User: What surface does this nanobody cover on its target, the YjcQ protein from Bacillales?

Target: MINEEIKKLSDILLQSLYDYHFANNGGSYTLPKAMVNADASSKHAIEYLIEQGYAIDSGQGSENLVLAITAQGMDYINNK

Starting nanobody: QVQLVESGGALVQPGGSLRLSCAASGFISGFDIVSWYRQAPGKEREWVAAILERIDFRSYEDSVKGRFTISRDDARNTVYLQMNSLKPEDTAVYYCARLVQRGNSTYYYWGQGTQVTVSS

Co-folded model of the target and the binder:
Amino acid sequence: MINEEIKKLSDILLQSLYDYHFANNGGSYTLPKAMVNADASSKHAIEYLIEQGYAIDSGQGSENLVLAITAQGMDYINNK
Amino acid sequence: QVQLVESGGALVQPGGSLRLSCAASGFISGFDIVSWYRQAPGKEREWVAAILERIDFRSYEDSVKGRFTISRDDARNTVYLQMNSLKPEDTAVYYCARLVQRGNSTYYYWGQGTQVTVSS
């Protein structure tokens, strides 16, 4: 069961991915991996989005997380 | 091109407070991520805090949570780091970094740094 604070952070981040997707005709949103490595709350929020199928990470060993919103993630934003 | 200028670093006593500023000029997108990093003498640079543009997502390294607050003034293209309850281990050069996202490309820009010294 997800913490309310982590859920709130995940919703905010997903909204950023949603906004980026539509502003850039798709594409992926880049976050510093240092942020995820140093902040457990950000890490858990991102892990939650991936576990739910709302976002996918294509960063493949880089210094950055490269996140794209999925159709399920967009549906969640549109219906919440 | 983005230029970043940090300011606000000073010598303070333990328990004191400082506010750092990072002023940006040049291209600013609505999706930039602004981070503070710090580098203490003899140590690797470490990430401290970040804020996303246009949305209230703020992130902090665990050891500064509750003491540091990142904020922004979008009208002035300036990001702040309010540092309270300062400790000697917070002594470092603090750097502002901006990750600018345009389409499928990303660009990192760095400031020159501002010195924070916490000492009796």
């Amino acid at each position: 069961m997800i913490n309310e604070e982590i859920k709130k952070l995940s919703d905010i981040l997903l909204q950023s991915l949603y906004d980026y997707h539509f502003a850039n005709n798709g594409g992926s949103y880049t976050l510093p991996k240092a942020m995820v490595n140093a902040d457990a709350s950000s890490k858990h929020a991102i892990e939650y989005l991936i576990e739910q199928g709302y976002a996918i990470d294509s960063g493949q060993g880089s210094e950055n997380l490269v996140l794209a919103i999925t159709a399920q993630g967009m549906d969640y934003i549109n219906n919440k | 091109q983005v230029q970043l200028v940090e300011s606000g670093g000073a010598l303070v006593q333990p328990g004191g407070s400082l506010r750092l500023s990072c002023a940006a000029s040049g291209f600013i997108s609505g999706f930039d991520i602004v981070s503070w990093y710090r580098q203490a003498p003899g140590k690797e640079r470490e990430w401290v805090a970040a804020i996303l543009e246009r949305i209230d997502f703020r992130s902090y390294e665990d050891s500064v949570k509750g003491r540091f607050t990142i904020s922004r003034d979008d009208a002035r293209n300036t990001v702040y780091l309010q540092m309270n309850s300062l400790k000697p281990e917070d002594t470092a050069v603090y750097y502002c970094a901006r990750l600018v996202q345009r389409g499928n490309s990303t660009y990192y820009y760095w400031g020159q740094g501002t010195q924070v010294t916490v000492s009796s």

Reply: It covers a helical face running from target L9 to A23, a strand from Y29 to P32, and the stretch from A34 to S42. CDR1 and CDR2 lie against the helix and strand, CDR3 reaches the area around Y20 and T30, and framework residues join CDR2 near M35 and D39. Numbering is sequential along each chain, not by an antibody scheme. The structures are computed, so every effect on binding is a prediction rather than a measurement.

User: Binder S105, in CDR3, has no steady contact with the target. What does S105Y do?

Reply: It gives a predicted gain, and the mutant becomes the working design. The tyrosine finds no lasting partner either, so the contacts don't explain the improvement.

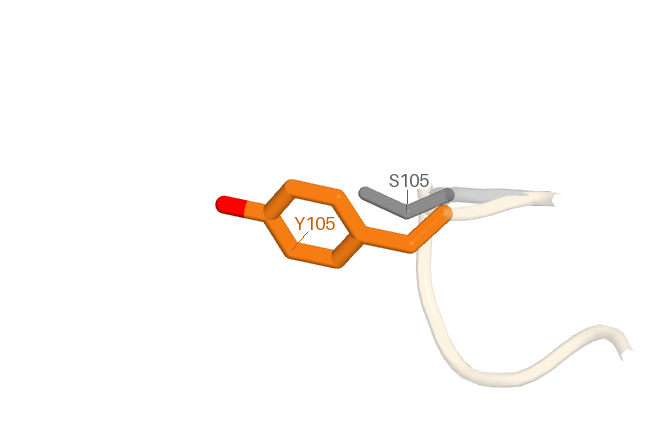
S105Y, with no target residue near enough to draw; close-ups show the old side chain in gray, the new one in orange and target residues in blue. Here and below, any dashes link polar atoms that lie close in one sampled model; the text counts only contacts that most of the models share.

User: F57 in CDR2 rests against target L9, I12, L13 and M35. How does F57H fare?

Reply: Predicted affinity is much lower. Histidine keeps only L9, and binder F31 loses target D19 and A23. A smaller, more polar ring probably suits this hydrophobic patch poorly.

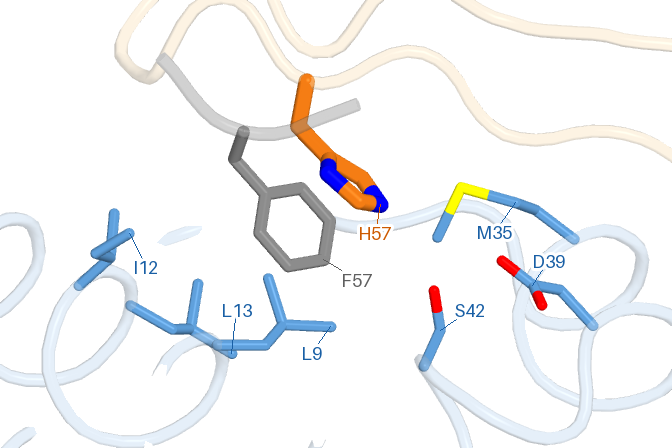
F57H among target L9, I12, L13 and M35.

User: Nearby, binder S59 touches target M35 and hydrogen-bonds to D39 and S42. What about S59K?

Reply: That mutation is expected to hurt. Lysine retains M35 and S42 and forms a salt bridge with D39, but binder W47 loses D39, while I33 and L52 lose target Y29. Fitting in the long side chain may cost more than the charge pair returns.

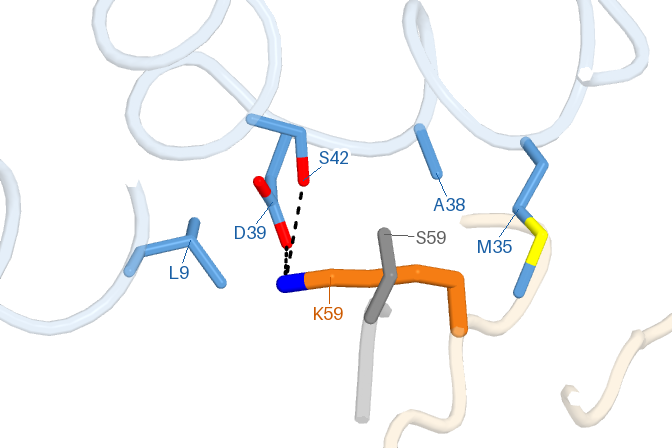
S59K beside target M35, D39 and S42.

User: R54 in CDR2 has no consistent target partner. What happens with R54Q?

Reply: The mutant is predicted to bind worse. Glutamine adds a hydrogen bond to target D19, but the surrounding packing shifts, with binder I55 losing target Q15 and I33 losing Y29. That rearrangement may outweigh the new bond.

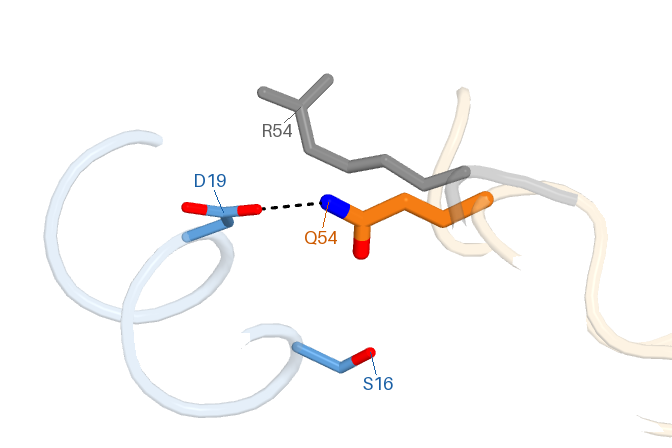
R54Q near target S16 and D19.

User: Y108 in CDR3 lies against target N64 and hydrogen-bonds to it. And Y108S?

Reply: It brings a predicted loss. Serine makes no steady contact with the target, probably because it is too short to carry its hydroxyl to N64.

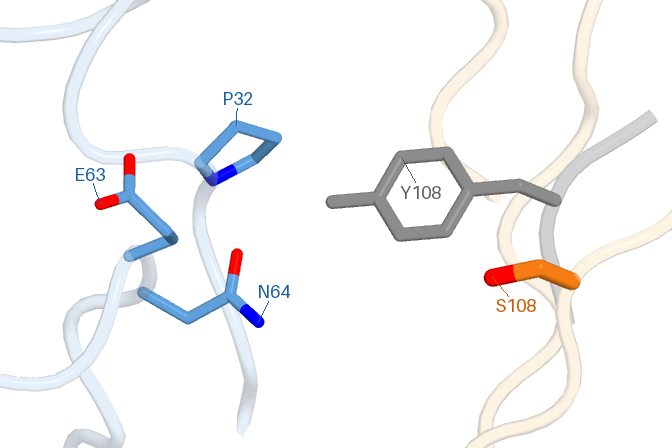
Y108S with target P32, E63 and N64.

User: Q101 in CDR3 fits against target Y20, Y29 and T30, and hydrogen-bonds to the T30 backbone. What does Q101M do?

Reply: It is predicted to be very harmful. The mutant cannot be placed reliably on the target, so its contacts are unknown. Methionine lacks the amide that makes the bond to T30, which may be part of the cause.

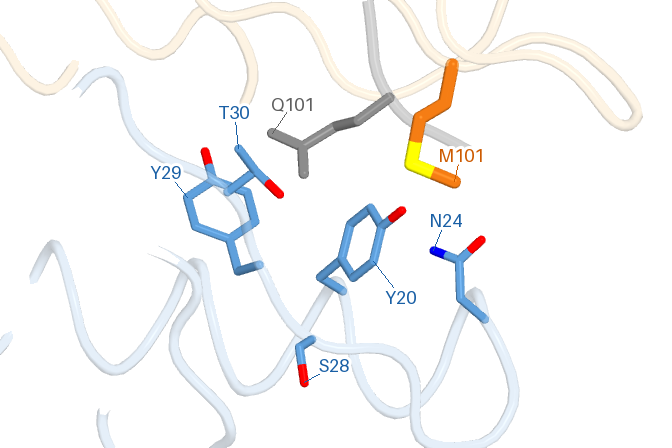
Q101M laid onto the earlier design's pose, with target Y20, Y29 and T30.

User: Back at binder R54, with no steady contact of its own, how does R54I compare?

Reply: Predicted affinity is far lower than for the working design, and no trustworthy binding arrangement emerges. A side chain branched close to the backbone might strain this loop, though there are no contacts to confirm that.

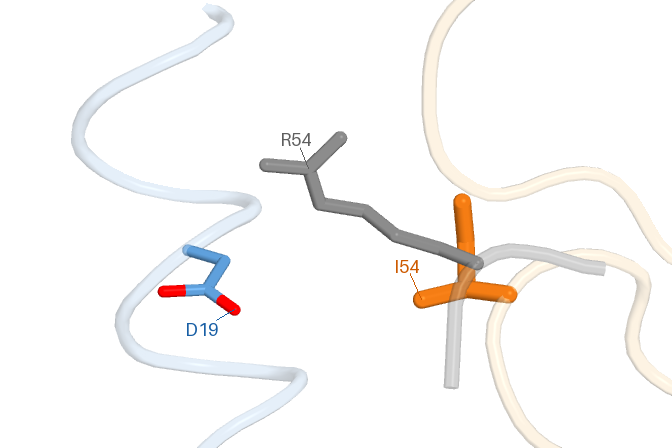
R54I near target D19.

User: Q101N shortens the binder side chain that meets target Y20, Y29 and T30. What is the result?

Reply: A large predicted loss. Asparagine keeps those partners and the backbone hydrogen bond, yet elsewhere binder F57 loses target I12, I55 loses Q15 and W47 loses D39. The shorter reach may force the nanobody to shift, suggesting that length matters along with the amide.

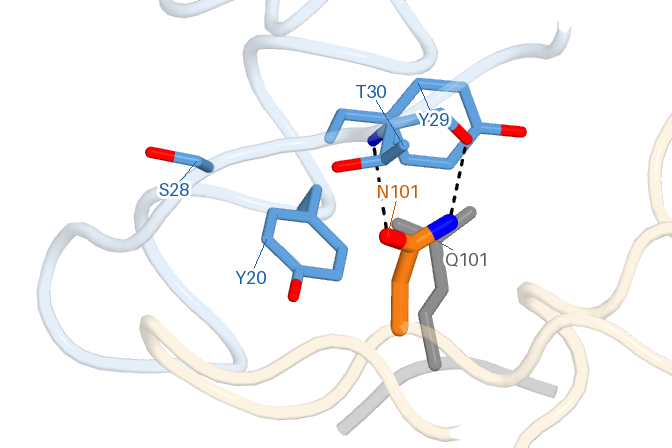
Q101N beside target Y20, S28, Y29 and T30.

User: What about Y108F, which removes the hydroxyl from the binder tyrosine bonded to target N64?

Reply: This mutant is predicted to bind worse. The ring no longer stays on N64, and framework D62 and K65 lose hydrogen bonds to target A38 and S41. Taken with Y108S, this suggests that the position needs both the ring's reach and its hydroxyl.

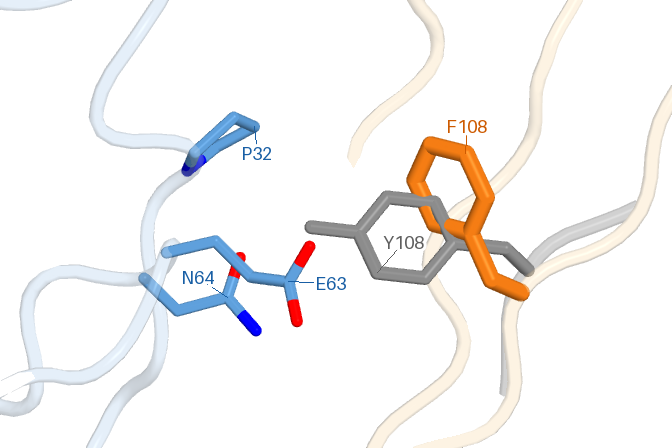
Y108F with target P32, E63 and N64.

User: R54G removes the CDR2 arginine side chain, which has no regular target partner. How does it fare?

Reply: It is expected to help, and joins S105Y in the working design. Glycine makes no steady contact either, so the interface offers no direct explanation. It may permit a loop shape that arginine, glutamine and especially isoleucine adopt less easily.

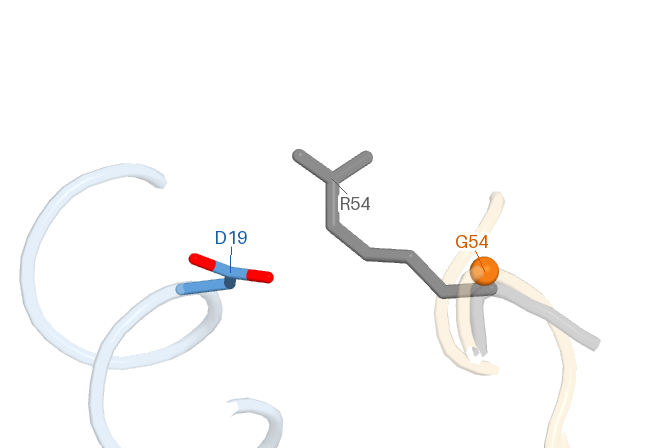
R54G near target D19.

User: R102 in CDR3 hydrogen-bonds through its backbone to target Y20. What follows from R102D?

Reply: Predicted affinity drops sharply. That bond disappears, and binder Q101 and G103 also lose their contacts with Y20. Aspartate may reshape the loop, and its negative charge could be unwelcome on this acidic target.

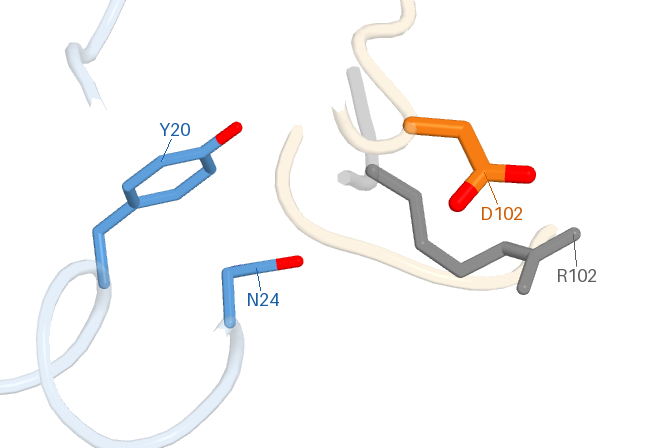
R102D beside target Y20 and N24.

User: T106, also in CDR3, touches target T30. Does T106S change anything?

Reply: It is predicted to be harmless, with no clear gain, so the working design keeps threonine. Serine still touches T30, which suggests that the methyl group adds little.

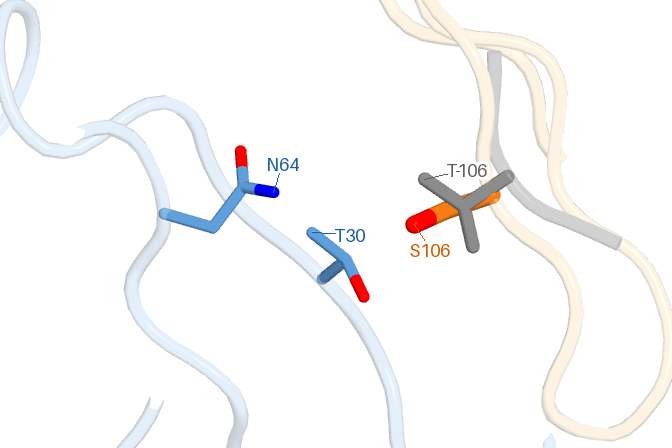
T106S with target T30 and N64.

User: The backbone of binder G103 hydrogen-bonds to target Y20 and N24. What does G103L do?

Reply: The mutation is predicted to be harmful. The bond to N24 survives, but both this residue and binder R102 lose their bonds to Y20. Leucine probably restricts a turn that relies on glycine's flexibility.

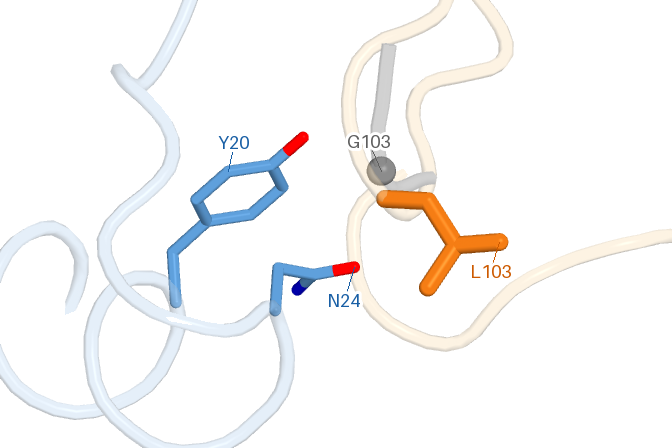
G103L beside target Y20 and N24.

User: In the working design, I55 of CDR2 sits on target I12, Q15 and S16. How about I55H?

Reply: Predicted affinity is lower. Histidine keeps Q15 and S16 and gains a hydrogen bond to D19, but gives up I12. The hydrophobic contact seems to be worth more than the polar one.

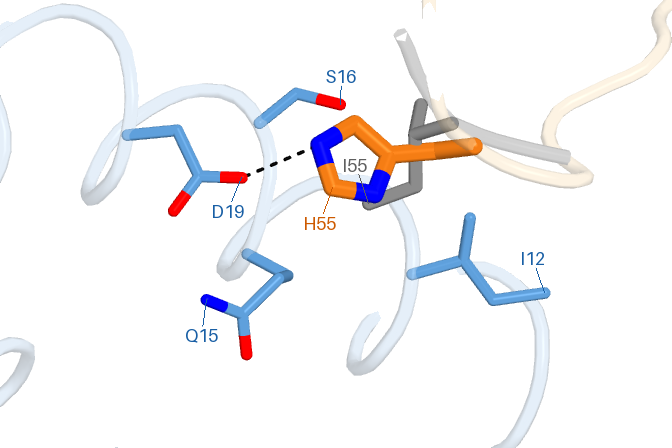
I55H against target I12, Q15, S16 and D19.

User: S59G removes the binder side chain that meets target M35, D39 and S42. What happens?

Reply: It is expected to hurt badly. Glycine only grazes those residues, and other contacts go too, including binder I33 with target P32. Alongside S59K, this points to a site suited to a small hydrogen-bonding side chain.

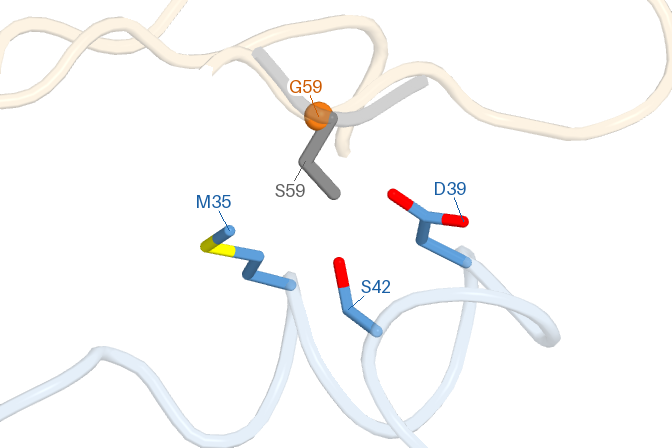
S59G with target M35, D39 and S42.

User: I33 in CDR1 lies against Y29, L31 and P32 on the target strand. What does I33Y give?

Reply: A large predicted loss, with the nanobody's position left uncertain. Tyrosine may be too bulky for the space against the strand, but there are no dependable contacts to show it.

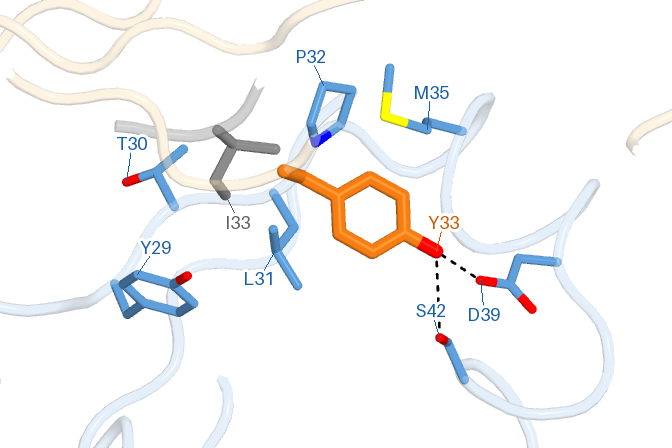
I33Y with target Y29, L31, P32 and M35.

User: And I33A, which puts a smaller side chain against those same strand residues?

Reply: That mutant is predicted to bind much worse. Alanine reaches only P32, and binder R102 and G103 lose backbone bonds to target Y20 and N24, respectively. The two substitutions suggest that a medium-sized hydrophobic residue fills this space best.

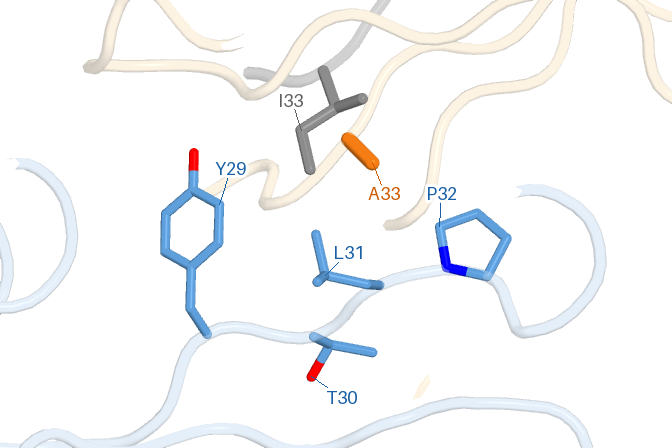
I33A against target Y29, T30, L31 and P32.

User: I55V trims the binder isoleucine resting on target I12, Q15 and S16. How does it fare?

Reply: Predicted affinity is higher, and the working design takes on I55V. Valine touches the same residues, so the contacts alone don't account for the gain. It may sit more comfortably against the helix while preserving the I12 contact that histidine loses.

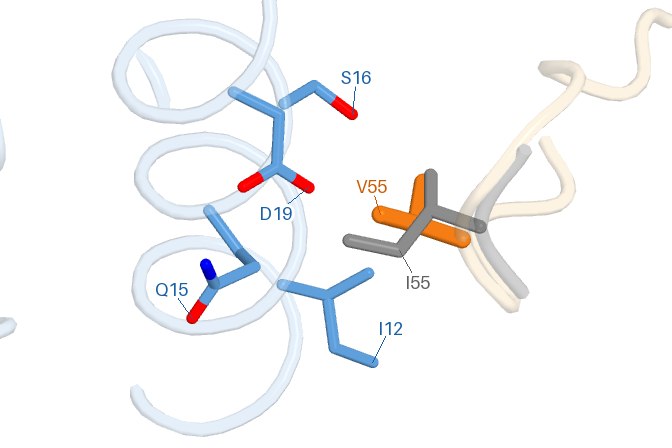
I55V against target I12, Q15, S16 and D19.

User: What about G103P, at the CDR3 glycine whose backbone bonds to target Y20 and N24?

Reply: It is expected to hurt. Proline leans on N24 but makes neither hydrogen bond. Its ring constrains the backbone and leaves no amide hydrogen to donate, which fits the preference for glycine suggested by G103L.

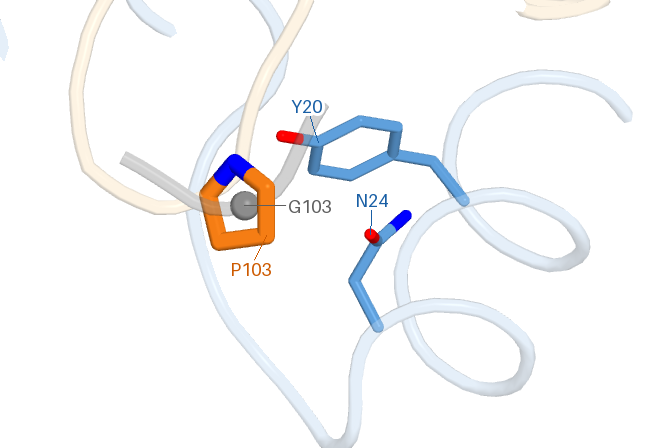
G103P beside target Y20 and N24.

User: Which design ranks best overall?

Reply: The one carrying R54G/I55V/S105Y, which is predicted to bind far better than the starting nanobody and has a confidently modelled interface.

Its sequence: QVQLVESGGALVQPGGSLRLSCAASGFISGFDIVSWYRQAPGKEREWVAAILEGVDFRSYEDSVKGRFTISRDDARNTVYLQMNSLKPEDTAVYYCARLVQRGNYTYYYWGQGTQVTVSS

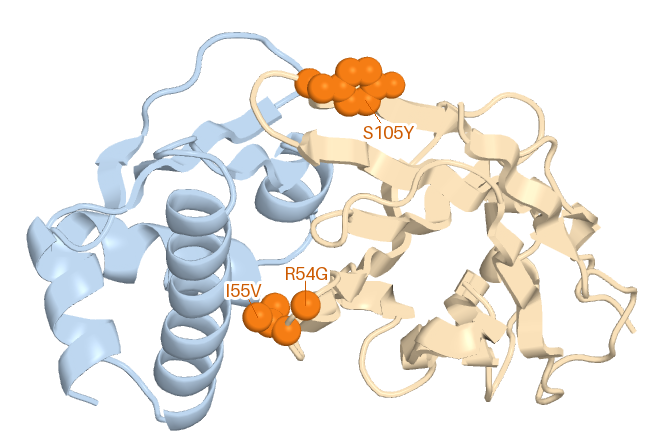
The final complex, with the target in pale blue, the binder in pale orange and R54G/I55V/S105Y as orange spheres.

User: What does this target want from a binder, then?

Reply: The predictions favor closely fitted hydrophobic side chains: phenylalanine at binder position 57 against target L9, I12, L13 and M35, isoleucine at 33 on the strand, and valine at 55 on the helix. Binder F31 and W47 extend that packing, and K65 pairs with target D39, though no mutant tests them.

Polar contacts appear to need a particular reach. The favored residues are serine at binder position 59 for target D39 and S42, glutamine at 101 for the T30 backbone, and tyrosine at 108 for N64. In the binder's loops, the predictions prefer R102 and G103, whose backbones engage target Y20, along with G54 and Y105, which have no steady target contact.

They argue against resizing positions 33, 59 and 101, putting histidine on the hydrophobic contacts, placing aspartate at 102, or crowding and stiffening the loops at 54 and 103. A new hydrogen bond or salt bridge brings no predicted gain here when existing packing is lost along with it.